# Fitting a minibinder around an exposed methionine

A methionine projects from a helix on the target, offering a flexible, nonpolar side chain for a binder to cover. Around it lie valines, small hydroxyl-bearing residues, and strands carrying tyrosine and arginine. The target is a putative Se/S carrier protein-like domain-containing protein from Oscillospiraceae, and the sequence used here may be just one domain of it.

Target sequence: MANNGQSVLVVRSVTSAMRGQKLLESSGISAYVQRNTAPNSNQGCGYGIRISGDVSKAAGILAGAGIKVVEIQGG

Starting minibinder, 74 residues: STAALLREAVRIFLEVIEKNPDGEDAWEKPADEALEEFLDKNMANASDDEFSRFLKQLWDRIEKILEERKAKRQ

Structure prediction before any mutation:
């Protein structure tokens, strides 16, 4: 079943976001880092890696590289 | 300017690495904290597009530095 909306993989640190973006793009998944838009930005909510594609594949790639995804937000 | 901000972010990263010489486990968290503070001060009003582009350029520079540092140790 096609799921063509964008998904956001939330990570807690900026270096995880930068590493994750680079890794996903090197694996053929377009990725775009954004600040987490949680209403309370002072909680250290981290960063989102926005992708348009197979979120399960992206999450697996990040997990395999030791990048902890703390939340997945659907589009 | 964007170029000046990029150079400063790289400088901050390098300072943390040099203060934490015991490897990636030692500098990763301090580097995250320092860069996040810098971004909060200097990129707060940046659009998501500007922010994402800045991070791509920053990581490209950091990755080169880490590769160069590893090569010098060999």
């Amino acid at each position: 079943m096609a799921n063509n909306g964008q998904s956001v993989l939330v990570v807690r640190s900026v270096t995880s976001a930068m590493r994750g973006q680079k890794l996903l793009e090197s694996s053929g998944i377009s990725a775009y880092v954004q600040r987490n838009t949680a209403p309370n930005s002072n909680q250290g909510c981290g960063y989102g890696i926005r992708i348009s594609g197979d979120v399960s594949k992206a999450a697996g790639i990040l997990a395999g590289a030791g990048i902890k995804v703390v939340e997945i937000q659907g589009g | 300017s964007t170029a000046a901000l990029l150079r400063e972010a790289v400088r901050i990263f390098l300072e943390v690495i040099e203060k934490n010489p015991d490897g990636e486990d030692a500098w990763e968290k301090p580097a995250d904290e320092a860069l996040e503070e810098f971004l909060d001060k200097n990129m707060a009003n940046a659009s998501d597009d500007e922010f994402s582009r800045f991070l791509k350029q920053l990581w490209d520079r950091i990755e080169k530095i880490l590769e160069e540092r590893k090569a010098k140790r060999q």

All structures and binding effects here are computed predictions, not experimental observations.

That methionine, target Met18, meets Leu55, Leu58 and Trp59 of the binder's third helix. The binder's second helix lies against target Ser13, Val14 and Thr15, where a loop turns into a helix, while binder Phe51 reaches the strands. Each mutant is made from the best design so far and compared with it. Replaced residues always belong to the binder.

## Glutamate in place of Asp32, valine in place of Ile62

Asp32, in the second helix, hydrogen-bonds to target Ser13 and Thr15, including the Thr15 backbone. Ile62, in the third, only grazes target Met18. With both replaced, predicted binding is reduced. Glu32 keeps the side-chain hydrogen bonds but loses the one to the backbone, and Val62 makes no lasting contact. Glutamate may be too long for this spot, though the valine could also contribute.

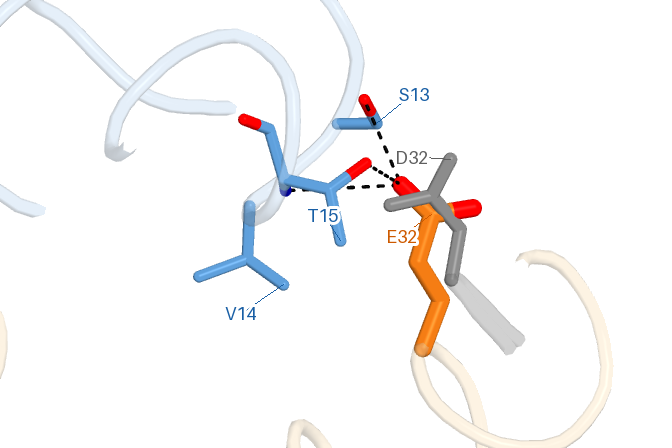
Glutamate (orange) in place of binder Asp32 (gray), with target Ser13, Val14 and Thr15 in blue. Only one of the repeated predictions is pictured each time, with dashes for its possible hydrogen bonds; the discussion ignores those that don't recur across predictions.

## Serine in place of Asp32, arginine in place of Lys56

Asp32 bonds to target Ser13 and Thr15, while Lys56, in the third helix, rests on target Gln21 and forms a salt bridge with Glu25. Predicted binding is essentially unchanged. Ser32 hydrogen-bonds to the backbone of target Val14 and Thr15, and Arg56 keeps lysine's partners while reaching the backbone of target Ala31. Each seems an adequate stand-in, but neither is carried forward.

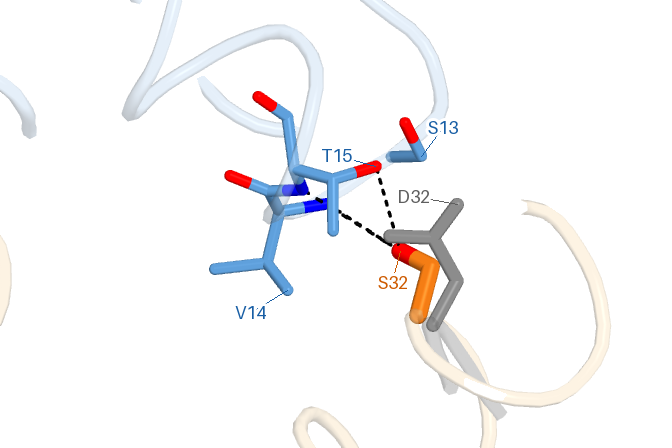
Serine in place of binder Asp32, beside target Ser13, Val14 and Thr15.

## Glutamate in place of Gln57

Gln57 sits in the third helix without any persistent target contact. Giving it a negative charge leaves predicted binding about the same. Glu57 finds no partner either, which probably explains the indifference.

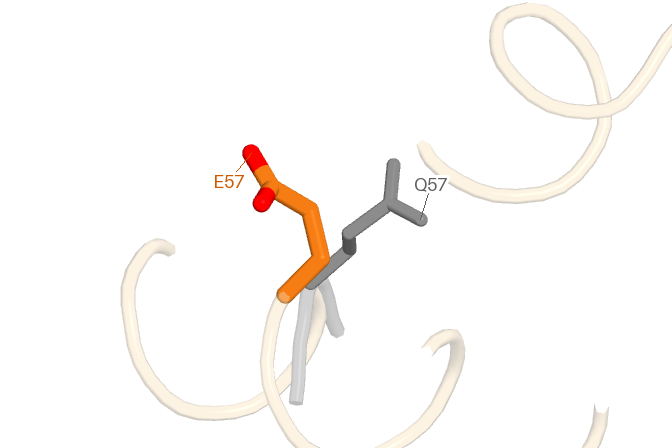
Glutamate in place of binder Gln57, with no target residue near enough to draw.

## Glutamate in place of Asp32, aspartate in place of Phe51

Asp32 holds target Ser13 and Thr15, and the ring of Phe51, in the third helix, lies against target Arg35 and Tyr47. This pair is predicted to impair binding. Glu32 again misses the Thr15 backbone, while Asp51 forms a salt bridge with Arg35 but leaves Tyr47. A charge pair may not repay the lost aromatic surface, although the two replacements cannot be judged separately.

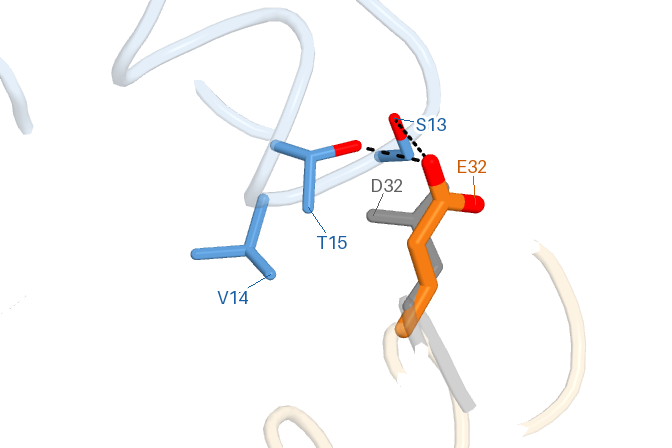
Glutamate in place of binder Asp32, with target Ser13, Val14 and Thr15.

## Glutamate in place of Asp48

Asp48, early in the third helix, hydrogen-bonds through its backbone to target Tyr32. Lengthening the acid has little effect on predicted binding. Glu48 gives up that bond and leans on target Gln34, apparently an even trade.

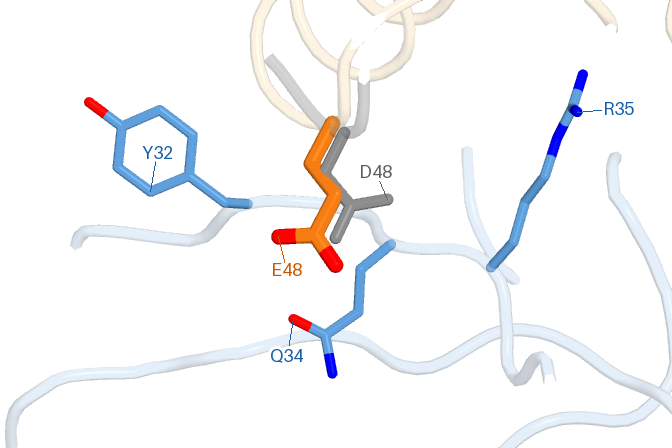
Glutamate in place of binder Asp48, near target Tyr32, Gln34 and Arg35.

## Arginine in place of Lys56, leucine in place of Ile62

Lys56 contacts target Gln21 and Glu25, and Ile62 skims target Met18. Predicted binding holds about level. Leu62 stays just as peripheral, while Arg56 loses the Glu25 salt bridge and scarcely reaches Gln21. That bridge may be dispensable, or a new one between binder Asp48 and target Arg35 may compensate.

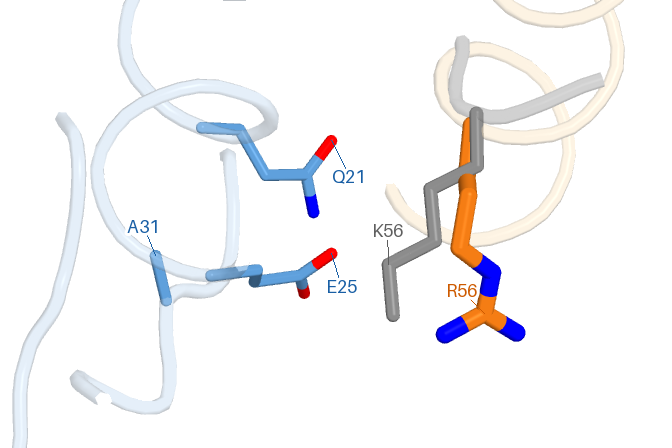
Arginine in place of binder Lys56, with target Gln21, Glu25 and Ala31.

## Proline in place of Leu35, glutamine in place of Lys56

Leu35, in the second helix, lightly brushes target Val14, Thr15 and Met18, while Lys56 engages target Gln21 and Glu25. Predicted binding is reduced. Pro35 brushes only Val14, Gln56 lacks the salt bridge, and the binder shifts, bringing its Phe13 onto target Val14 and Met18. Proline cannot donate the backbone hydrogen bond a helix relies on, so distortion is a plausible cause, though the glutamine may share responsibility.

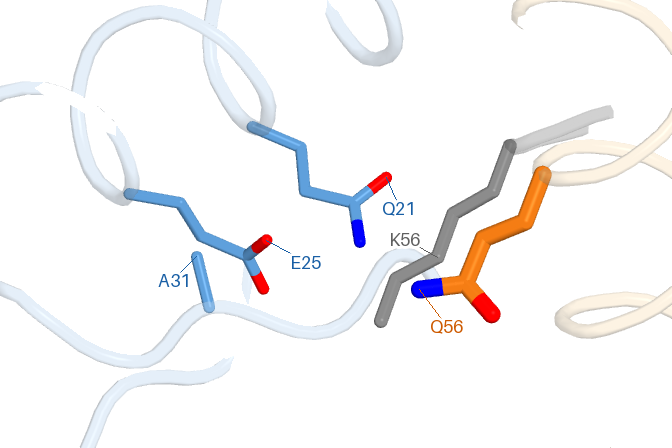
Glutamine in place of binder Lys56, with target Gln21, Glu25 and Ala31.

## Methionine in place of Leu55

Leu55, in the third helix, nestles among target Val14, Met18 and Val33. With methionine, predicted binding is much the same. Met55 retains Met18 and Val33, though both it and binder Leu39 lose Val14. A flexible nonpolar chain seems to cover enough of this patch.

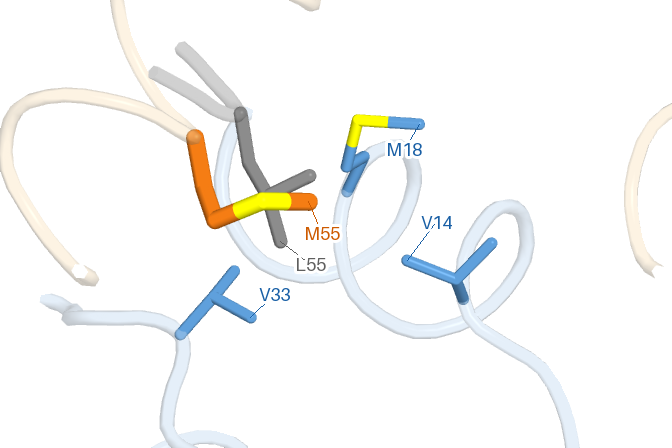
Methionine in place of binder Leu55, among target Val14, Met18 and Val33.

## Asparagine in place of Asp32

Asp32 presents a charged group to target Ser13 and Thr15, and asparagine is a neutral residue of similar size. Predicted binding is effectively unchanged. Asn32 touches both residues and hydrogen-bonds to the backbone of target Val14 and Thr15. This single replacement suggests that a short polar side chain suffices, with or without charge.

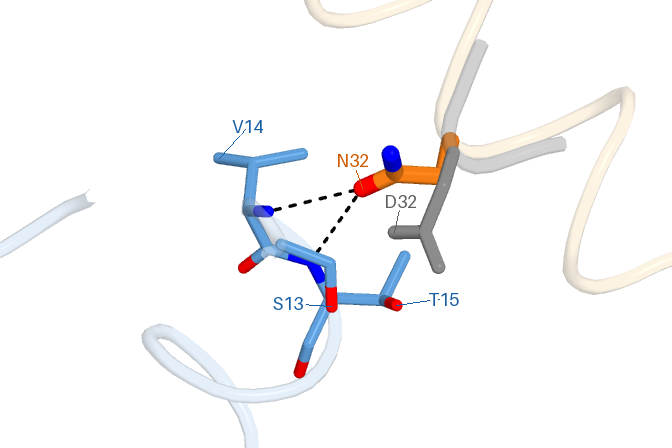
Asparagine in place of binder Asp32, beside target Ser13, Val14 and Thr15.

## Alanine in place of Leu35, leucine in place of Glu36

Leu35 has only glancing contact with target Val14, Thr15 and Met18. Its neighbour Glu36 lies against target Val14 and Tyr47 and hydrogen-bonds to the Val14 backbone. The replacements are predicted to impair binding. Ala35 just reaches Val14, Leu36 keeps only Tyr47, and binder Asp32 trades its bonds to Ser13 and Thr15 for one to the Val14 backbone. Leucine's side chain cannot hydrogen-bond, and together the changes appear to unsettle this polar corner.

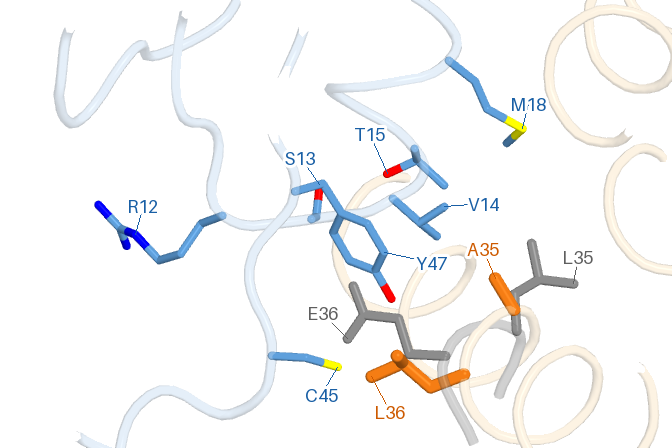
Leucine in place of binder Glu36 and alanine in place of Leu35, with target Arg12, Ser13, Val14, Thr15, Met18, Cys45 and Tyr47.

## Tyrosine in place of Phe51

Phe51 rests against target Arg35 and Tyr47. Adding a hydroxyl to its ring makes no appreciable difference to predicted binding. Tyr51 stays on Arg35 but loses Tyr47, suggesting that a ring against the arginine matters more than the Tyr47 contact.

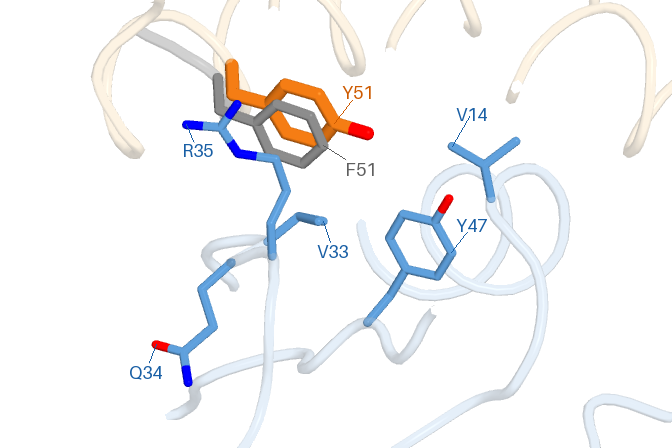
Tyrosine in place of binder Phe51, with target Val14, Val33, Gln34, Arg35 and Tyr47.

## Asparagine in place of Asp32, aspartate in place of Met43

Asp32 bonds to target Ser13 and Thr15, and Met43, in a loop, uses its backbone to bond to target Arg35. Predicted binding stays roughly where it was. Asn32 again finds the backbone of target Val14 and Thr15. Asp43 preserves the Arg35 bond, presumably because that bond does not involve its side chain.

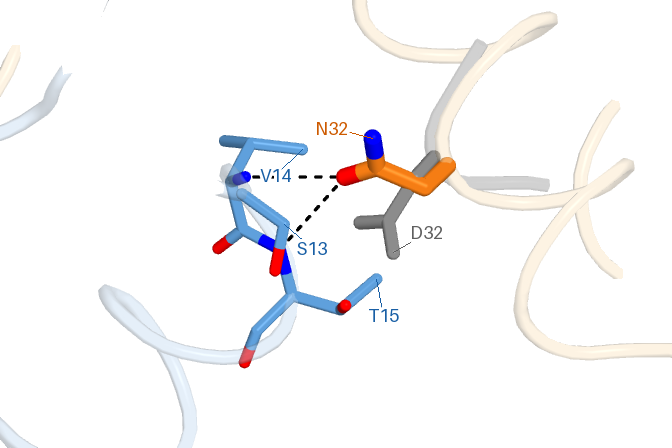
Asparagine in place of binder Asp32, with target Ser13, Val14 and Thr15.

## Arginine in place of Asp48

This replacement reverses the charge of Asp48, whose backbone bonds to target Tyr32. Predicted binding is improved, and the mutant succeeds the starting sequence as the best design so far. Arg48 lies against target Gln34, and the backbone of binder Leu39 gains a hydrogen bond to target Arg35.

The contacts do not fully explain the gain. Glutamate also reaches Gln34 without benefit, and Arg48 sits near the like charge of target Arg50. A small adjustment that permits the Leu39 bond is one possibility.

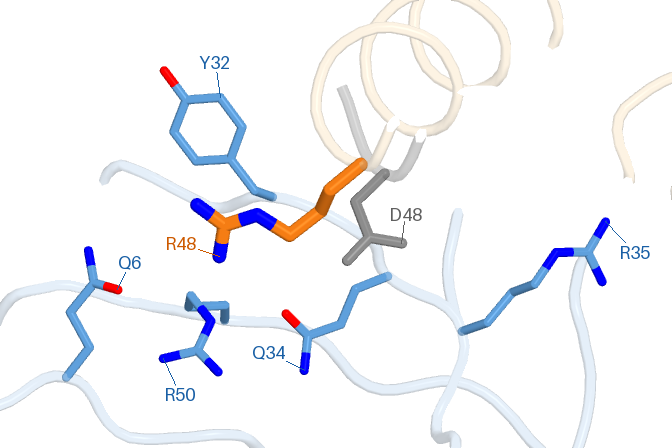
Arginine in place of binder Asp48, with target Gln6, Tyr32, Gln34, Arg35 and Arg50.

## Arginine in place of Glu36, leucine in place of Trp59

Glu36 contacts target Val14 and Tyr47, while Trp59 spans Met18, Arg19 and Lys22 on the target helix. Predicted binding is sharply reduced. Arg36 bonds to the backbone of target Arg12 and Cys45, but binder Asp32 loses its bonds to target Ser13 and Thr15, and Leu59 no longer covers Arg19. Both the disturbed polar network and the loss of tryptophan's broad ring could be costly.

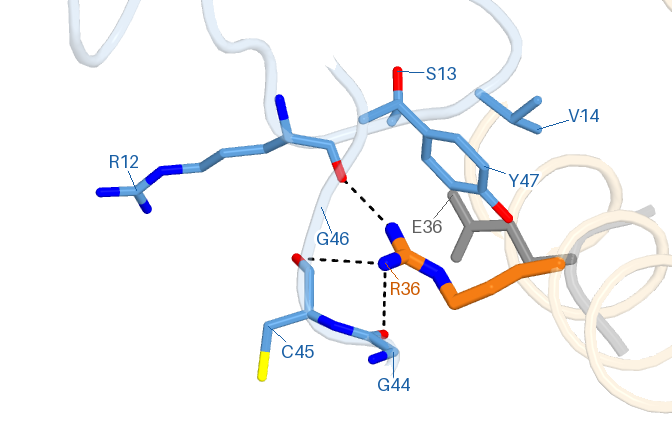
Arginine in place of binder Glu36, with target residues including Arg12, Val14, Cys45 and Tyr47.

## Tryptophan in place of Asp40, asparagine in place of Lys56

Asp40, in the second helix, makes marginal contact with target Arg35, and Lys56 meets target Gln21 and Glu25. This mutant is predicted to impair binding severely. Trp40 finds no stable partner, Asn56 hydrogen-bonds to Gln21 without the salt bridge, and binder Leu39 loses its bond to Arg35. Since an earlier mutant tolerates losing the Glu25 bridge, disruption near Arg35 is a reasonable suspect, but neither replacement is tested alone.

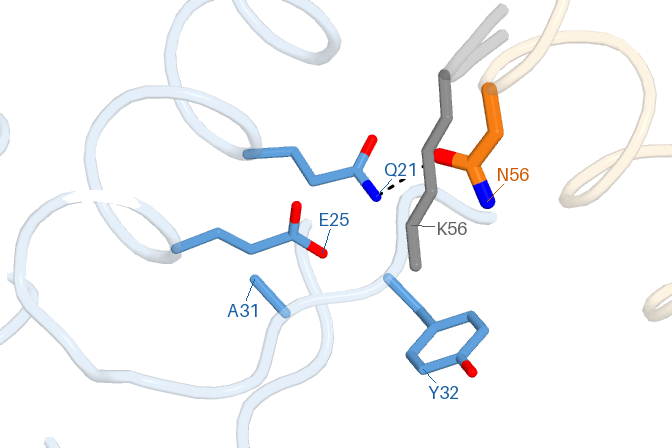
Asparagine in place of binder Lys56, with target Gln21, Glu25, Ala31 and Tyr32.

## Lysine in place of Glu28, threonine in place of Glu36

Glu28, in the second helix, hardly reaches target Thr15, while Glu36 engages target Val14 and Tyr47. Predicted binding is improved, and both replacements join Arg48 in the best design so far. Lys28 hydrogen-bonds to target Ser13 and Ser16, and Thr36 to Tyr47. Binder Asp32 keeps its bonds and adds the Val14 backbone, although binder Leu39 leaves Val14 and binder Ser52 loses its bond to target Val33. Lysine's reach and threonine's compactness may together allow a better polar fit.

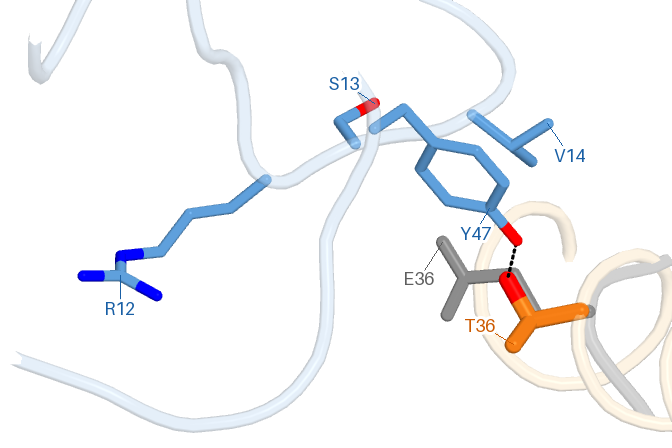
Threonine in place of binder Glu36, with target Arg12, Ser13, Val14 and Tyr47.

## Aspartate in place of Lys28

Lys28 bonds to target Ser13 and Ser16. With a short acid there, predicted binding is reduced, so lysine stays. Asp28 bonds to target Ser13 and Thr15, while binder Asp32 loses its bonds to those same residues. The two acids seem to compete for partners, whereas lysine complements Asp32.

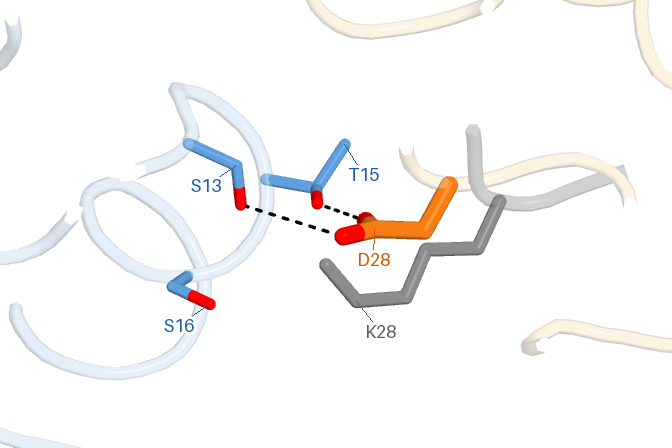
Aspartate in place of binder Lys28, beside target Ser13, Thr15 and Ser16.

## Glutamate in place of Gln57, alongside Lys28, Thr36 and Arg48

Gln57 still has no regular partner on the target. Predicted binding is again about unchanged, and the replacement is not kept. Glu57 likewise makes no lasting contact, consistent with a position outside the interface.

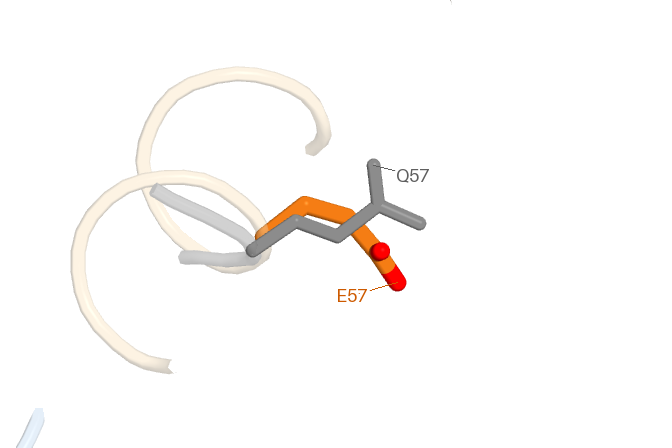
Glutamate in place of binder Gln57, with no target residue close enough to show.

## The final design and what the target wants

The best design overall has lysine in place of Glu28, threonine in place of Glu36 and arginine in place of Asp48. Its predicted binding is greatly improved over the start, and its interface is modelled with confidence.

Final sequence: STAALLREAVRIFLEVIEKNPDGEDAWKKPADEALTEFLDKNMANASRDEFSRFLKQLWDRIEKILEERKAKRQ

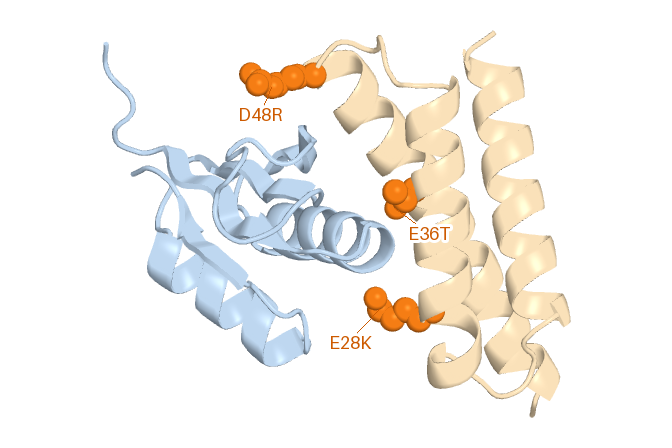
The whole final complex, with the target pale blue, the binder pale orange and side chains that differ from the start as orange spheres.

The predictions favor a nonpolar centre, with binder Leu55, Leu58 and Trp59 around target Met18 and an aromatic ring at binder position 51 against target Arg35. Methionine is tolerated at 55 and tyrosine at 51. At the rim of the final model, binder Asp40 pairs with target Arg35, binder Asp60 and Glu63 pair with target Lys22, and binder Lys56, for which arginine can stand in, rests on target Gln21. Arginine is favored at binder position 48, though it has no steady contact in the final model to explain why.

Along the binder's second helix, the predictions favor lysine at 28, in combination with threonine at 36, and a short polar residue at 32 that reaches the backbone of target Thr15. Every mutant that loses this backbone bond has reduced predicted binding.

The clearest thing to avoid is aspartate at binder position 28. The predictions also disfavor designs with glutamate at 32, proline or alanine at 35, leucine or arginine at 36, tryptophan at 40, aspartate at 51, a neutral amide at 56 or leucine at 59, though each of those warnings comes from paired replacements.